Student: The target is the XRE-family helix-turn-helix domain of a DNA-binding transcriptional regulator from Paracoccaceae: MDKPFADQASRILWHRALLQYTQDEYARRAGLKRAAINNYESGDFQIGLAAARALRKTYGLSLDFIYEGEVEALPMNLRKALLDKPIDR

The starting minibinder is: SPLPGVSPQEVYRDYRRRIKELMDRLGLSREEQREANPAAEDLFIRLFGPRLAEIEAAQAAAAQ

The predicted pose of the binder on its target:
Amino acid sequence: MDKPFADQASRILWHRALLQYTQDEYARRAGLKRAAINNYESGDFQIGLAAARALRKTYGLSLDFIYEGEVEALPMNLRKALLDKPIDR
Amino acid sequence: SPLPGVSPQEVYRDYRRRIKELMDRLGLSREEQREANPAAEDLFIRLFGPRLAEIEAAQAAAAQ
């Protein structure tokens, strides 16, 4: 298996692309390092709970969404955005 | 080894499966379960966050 965390990666990438943020901007707003966001988006690294908590607090990305891809726990604007631009898994 | 390589995603999945089983047994609707999700996530973070942080830090140190 080449990318063990591809599903998590695709969801973070999708959200960052929606906001049109660079990895650096996305990380800084969440109190994370750019290198961490780059690693998570590679699909090679598990998103740790501290990072997931930071994304949840900053961006409203529920743990259900980050870890399991469940959309019902997302804010309405993000659920609408997913209907318009679905995530490629 | 499961303990040194424990995945927060796998732990969270198991936690949520067990919570969902209870909510289903209690007859909560899909909407009621959705409304409960933030509290279930807060509890997960409170209960398991410190230990998962220790595991993550140990894994980072071993990789250096």

How does it sit?

Tutor: Every structure and outcome here is a prediction, with no binding measurements behind it. The binder's first helix lies against target Leu63, Asp64, Tyr67 and Glu68. Its second helix also meets Leu63, along with target Leu49, Arg53, Arg56 and Glu72.

Student: Binder Tyr12, in the first helix, touches target Leu63, Asp64, Tyr67 and Glu68 and hydrogen-bonds to Asp64. What does Y12T do?

Tutor: That variant scores far below the start, with no reliable pose. Threonine is probably too short to replace the ring.

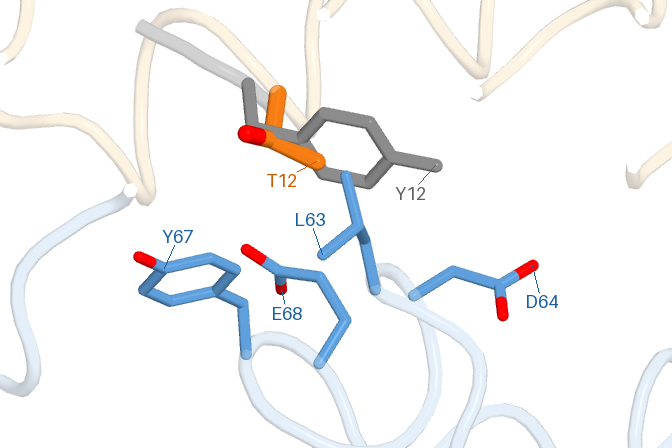
Y12T near target Leu63, Asp64, Tyr67 and Glu68, with the old side chain gray, the new orange and target residues blue. Here and below, any dashes link polar atoms that lie close in one sampled model; a bond that most other predictions lack is treated as absent in the text.

Student: And Y12V, replacing the same ring?

Tutor: It too scores far below, and its placement is uncertain. A small nonpolar group apparently cannot supply tyrosine's reach or hydrogen bond.

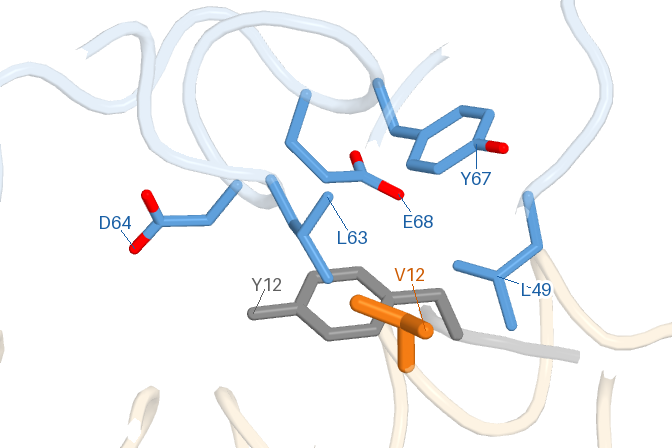
Y12V near target Leu63, Asp64 and Tyr67.

Student: What about R13D, R16K and I45K together? The first-helix arginines form salt bridges with target Glu68 and Asp64 respectively, while second-helix Ile45 rests against target Arg53, Arg56 and Leu63.

Tutor: The combination scores far below the start and lacks a dependable pose. Binder Asp13 and Lys45 could both face like charges, but no single edit can be blamed.

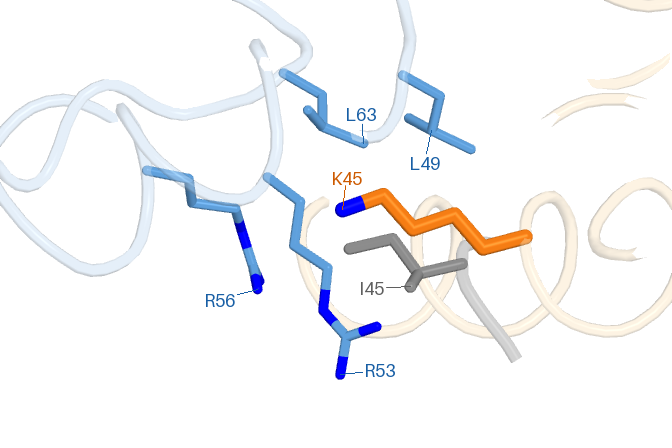
I45K laid onto the earlier pose, near target Arg53, Arg56 and Leu63.

Student: Take Y12L, P38L and E41Q. Besides the tyrosine, these replace two second-helix residues. Pro38's backbone hydrogen-bonds to target Arg56. Glu41 pairs with that arginine, touches target Ser62 and Leu63, and hydrogen-bonds to the backbone of Leu63 and Asp64.

Tutor: Together they score far below the start, without a convincing placement. Losing the ring or the charge might explain it, though the effects cannot be separated.

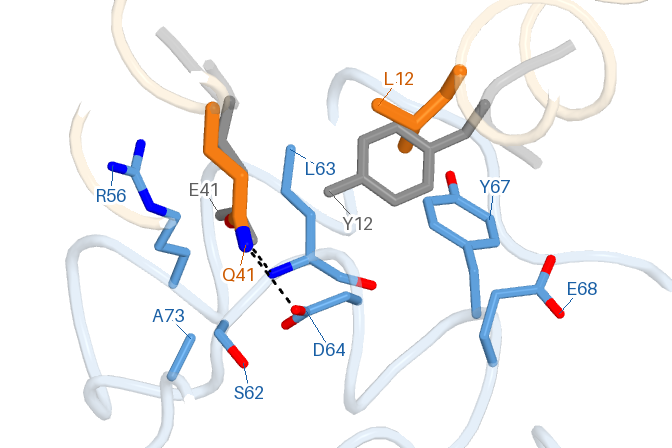
E41Q and Y12L near target Arg56, Leu63, Asp64 and Tyr67.

Student: Binder Arg30, in the second helix, forms a salt bridge with target Glu72. How does R30Y fare?

Tutor: About level with the start, so it is not kept. Tyrosine only grazes Glu72, suggesting the bridge adds little.

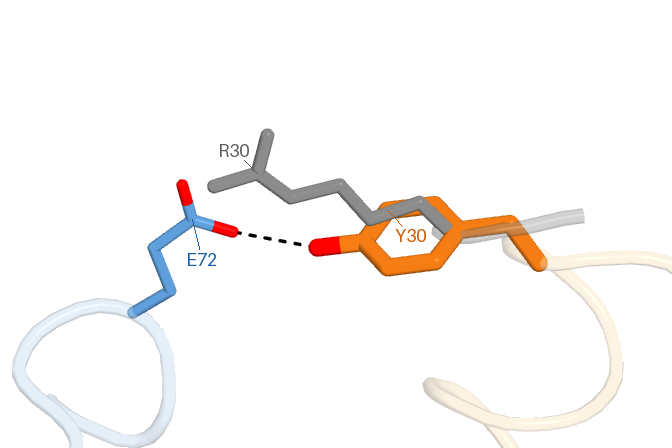
R30Y beside target Glu72.

Student: What if R30A trims that Glu72 partner to a methyl group?

Tutor: The score again holds steady. Alanine makes no lasting contact, so this position seems peripheral.

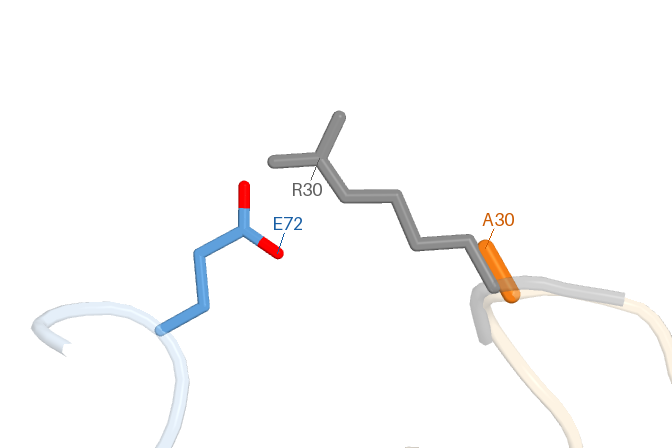
R30A beside target Glu72.

Student: R13E reverses the binder charge paired with target Glu68. What follows?

Tutor: It scores below the start, and no trustworthy pose emerges. Repulsion between the two glutamates is a likely cause.

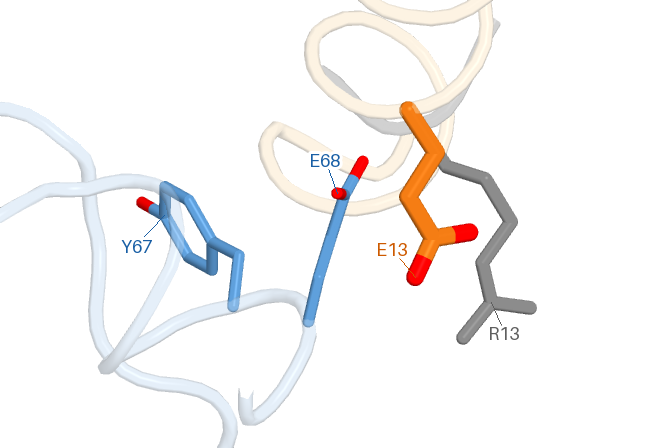
R13E near target Tyr67 and Glu68.

Student: Binder Pro8, early in the first helix, leans on target Gln46. What about P8M?

Tutor: The variant roughly ties with the start. Methionine reaches target Leu49 and Tyr67 instead, perhaps an even trade.

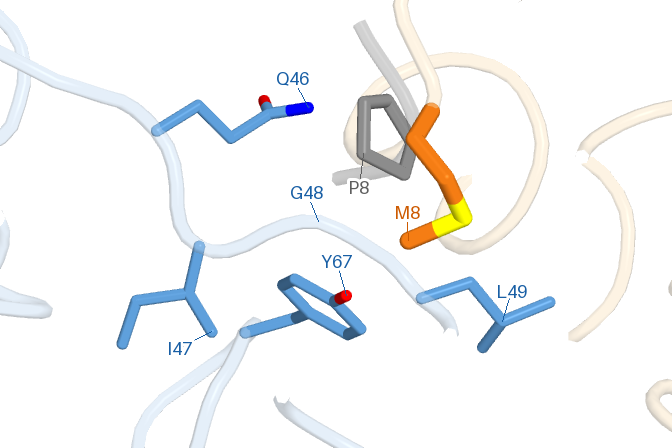
P8M near target Gln46, Leu49 and Tyr67.

Student: And E41W, at the binder glutamate that meets target Arg56 and the backbone of Leu63 and Asp64?

Tutor: It scores far below the start, leaving the pose unresolved. A bulky indole presumably cannot replace a carboxylate that both pairs with arginine and accepts backbone hydrogen bonds.

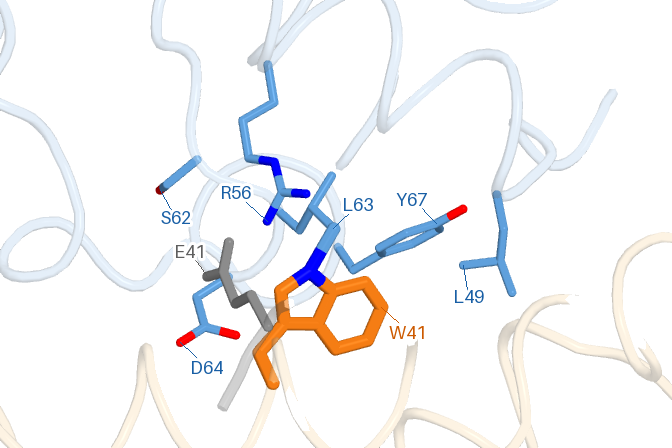
E41W near target Arg56, Ser62, Leu63 and Asp64.

Student: Binder Asn37, in the second helix, only brushes target Asp64 and Ala73. What does N37Q do?

Tutor: This scores above the start and becomes the working design. Glutamine settles against Ala73, probably thanks to its extra methylene, and binder Arg16 gains packing against Asp64.

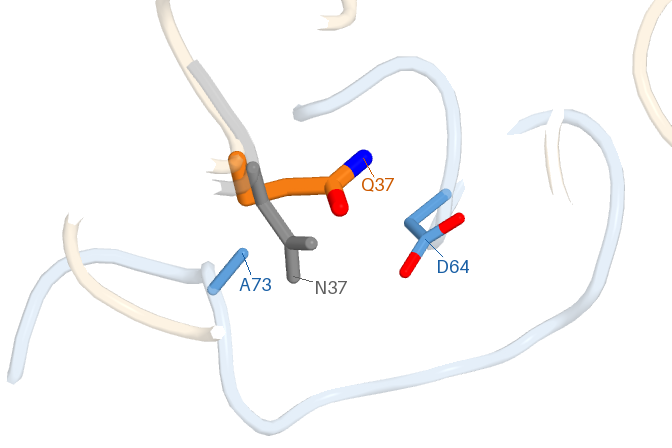
N37Q near target Asp64 and Ala73.

Student: Farther along that helix, Ala53 has no regular partner. How does A53E compare?

Tutor: It scores above the working design and is carried forward with N37Q. Binder Glu53 touches target Ala50 and forms a salt bridge with target Arg53. Binder Phe44 also gains target Leu63, while binder Glu56 meets target Gly48 and hydrogen-bonds to Leu49's backbone. The new charge pair may anchor this end of the helix.

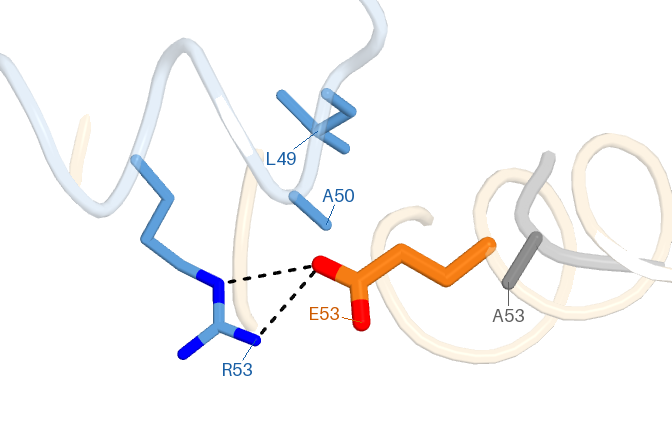
A53E near target Leu49, Ala50 and Arg53.

Student: Next door, binder Leu52 lies against target Leu49. What about L52E?

Tutor: That falls far below the working design. Glutamate still touches Leu49, but binder Arg34 loses target Glu72 and binder Gln37 loses target Ala73. Pressing a charge against leucine is probably costly and may shift the helix.

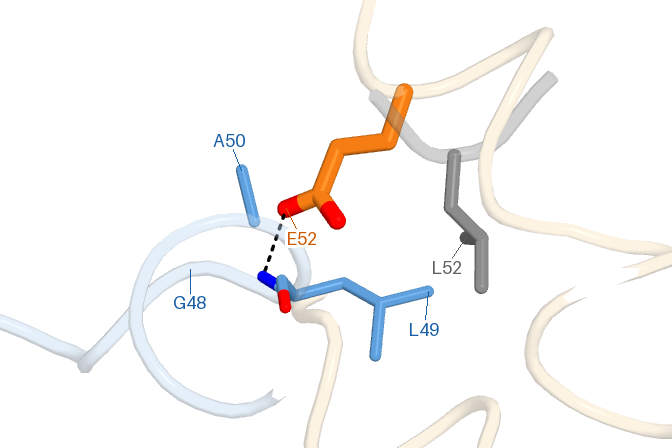
L52E near target Gly48, Leu49 and Ala50.

Student: Binder Arg16 now touches target Asp64 and Glu70, forming a salt bridge with the former. What happens with R16N?

Tutor: It scores about the same and is not kept. Asparagine hydrogen-bonds to Asp64 while binder Lys20 takes up the salt bridge, which may compensate.

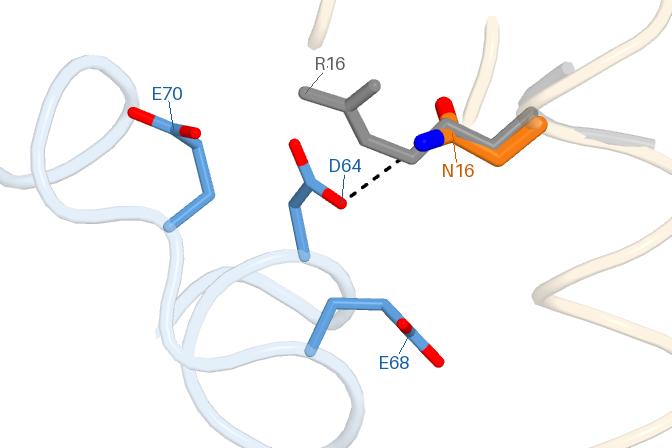
R16N near target Asp64, Glu68 and Glu70.

Student: And I45L, where the binder meets target Arg53, Arg56 and Leu63?

Tutor: The two designs score about level, so isoleucine stays. Leucine keeps those contacts and adds target Leu49, suggesting either hydrophobic shape fits.

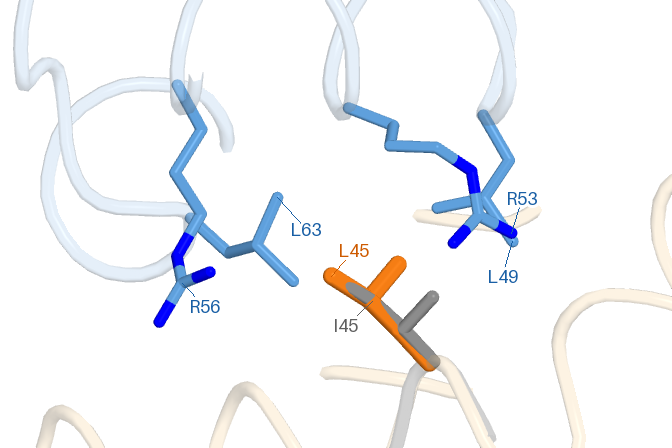
I45L near target Leu49, Arg53, Arg56 and Leu63.

Student: Binder Asp42, in the second helix, pairs with target Arg56. What does D42Y do?

Tutor: The variant scores far below the working design and cannot be placed with confidence. The arginine seems to need this acid as well as binder Glu41, though tyrosine's bulk could also interfere.

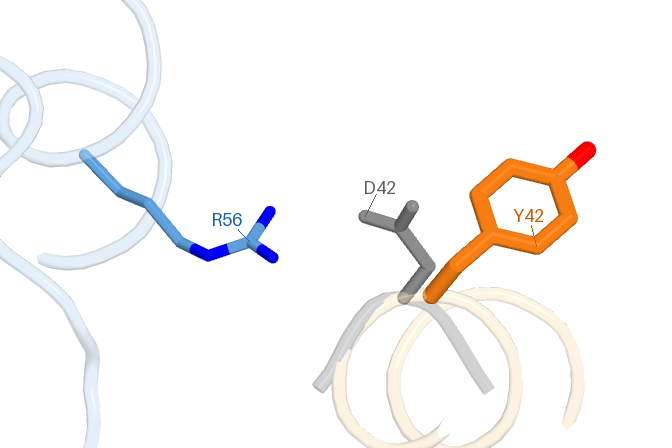
D42Y laid onto the earlier pose, beside target Arg56.

Student: Binder Lys20, in the first helix, makes no persistent contact. How about K20R?

Tutor: It scores on a par with the working design, which stays unchanged. Arg20 bridges to target Asp64 and binder Arg16 to target Glu70. Extra charge pairs on this already engaged patch apparently add little.

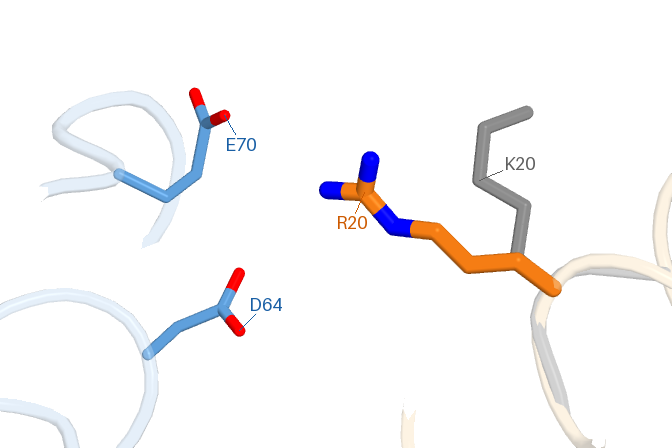
K20R near target Asp64 and Glu70.

Student: Consider Y15F, L28M and Q37V together. Binder Tyr15, in the first helix, and Leu28, in a loop, lack stable target contacts. Binder Gln37 now touches target Ala73 and hydrogen-bonds to target Asp64.

Tutor: This variant scores above the working design, and all three edits are kept. Val37 retains only Ala73, Phe15 and Met28 gain no partners, and binder Phe44 loses target Leu63. The contacts don't explain the gain, and no edit can be credited alone.

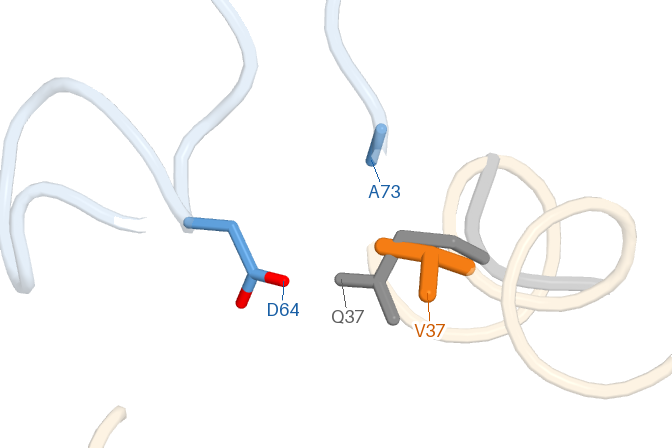
Q37V near target Asp64 and Ala73.

Student: Binder Arg30 still pairs with target Glu72. What does R30N change?

Tutor: The score hardly moves, and arginine stays. Asparagine loses the contact, again suggesting a dispensable bridge.

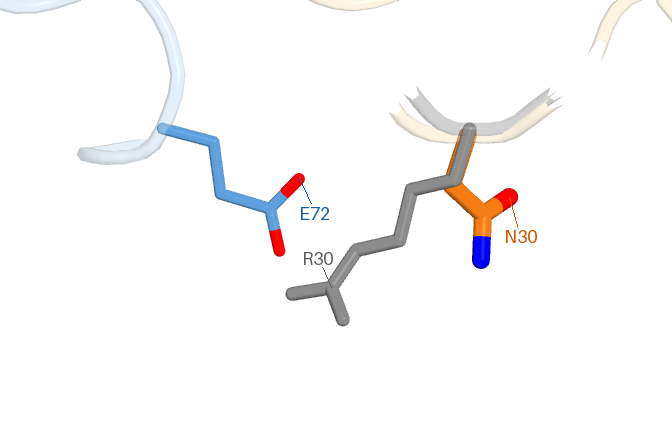
R30N beside target Glu72.

Student: And P38E, where the binder's backbone hydrogen-bonds to target Arg56?

Tutor: It scores far below the working design. The backbone bond survives, so the contacts offer no explanation. Proline may help shape the helix, or another acid may be unwelcome near binder Glu41 and Asp42.

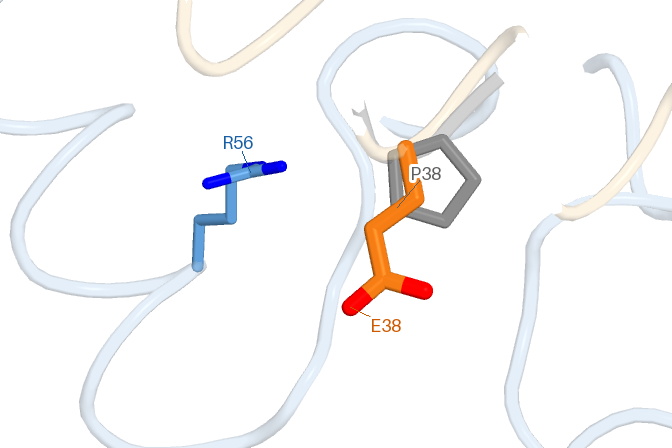
P38E beside target Arg56.

Student: Which design is best overall?

Tutor: The one carrying Y15F, L28M, N37V and A53E, which scores far above the start and has a confidently predicted interface: SPLPGVSPQEVYRDFRRRIKELMDRLGMSREEQREAVPAAEDLFIRLFGPRLEEIEAAQAAAAQ

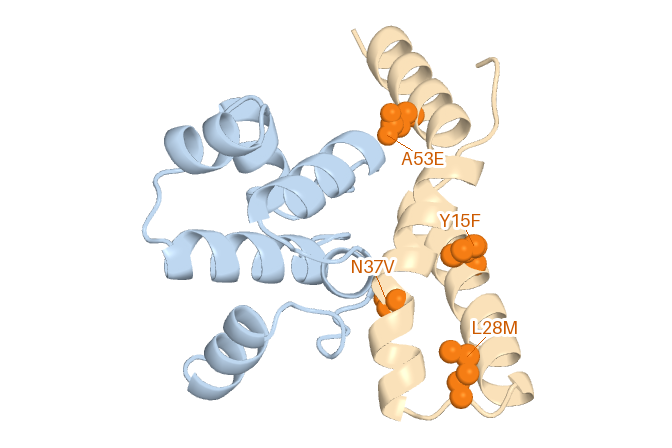
The final complex, with the target pale blue, the binder pale orange and side chains that differ from the start as orange spheres.

Student: So what does this target want from a binder?

Tutor: On the binder's first helix, the predictions favor tyrosine at 12, spanning target Leu63, Asp64 and Tyr67, and a positive residue at 13 facing target Glu68. On the second, they favor acids at 41 and 42 for target Arg56, another at 53 for target Arg53, and proline at 38. Hydrophobic side chains suit 45 and 52, against target Leu63 and Leu49, and glutamine or valine at 37 can reach target Ala73.

Binder positions 8, 16, 20 and 30 tolerate the single edits tried. The predictions argue against small residues at 12, acids at 13, 38 or 52, and aromatic replacements for the acids at 41 and 42.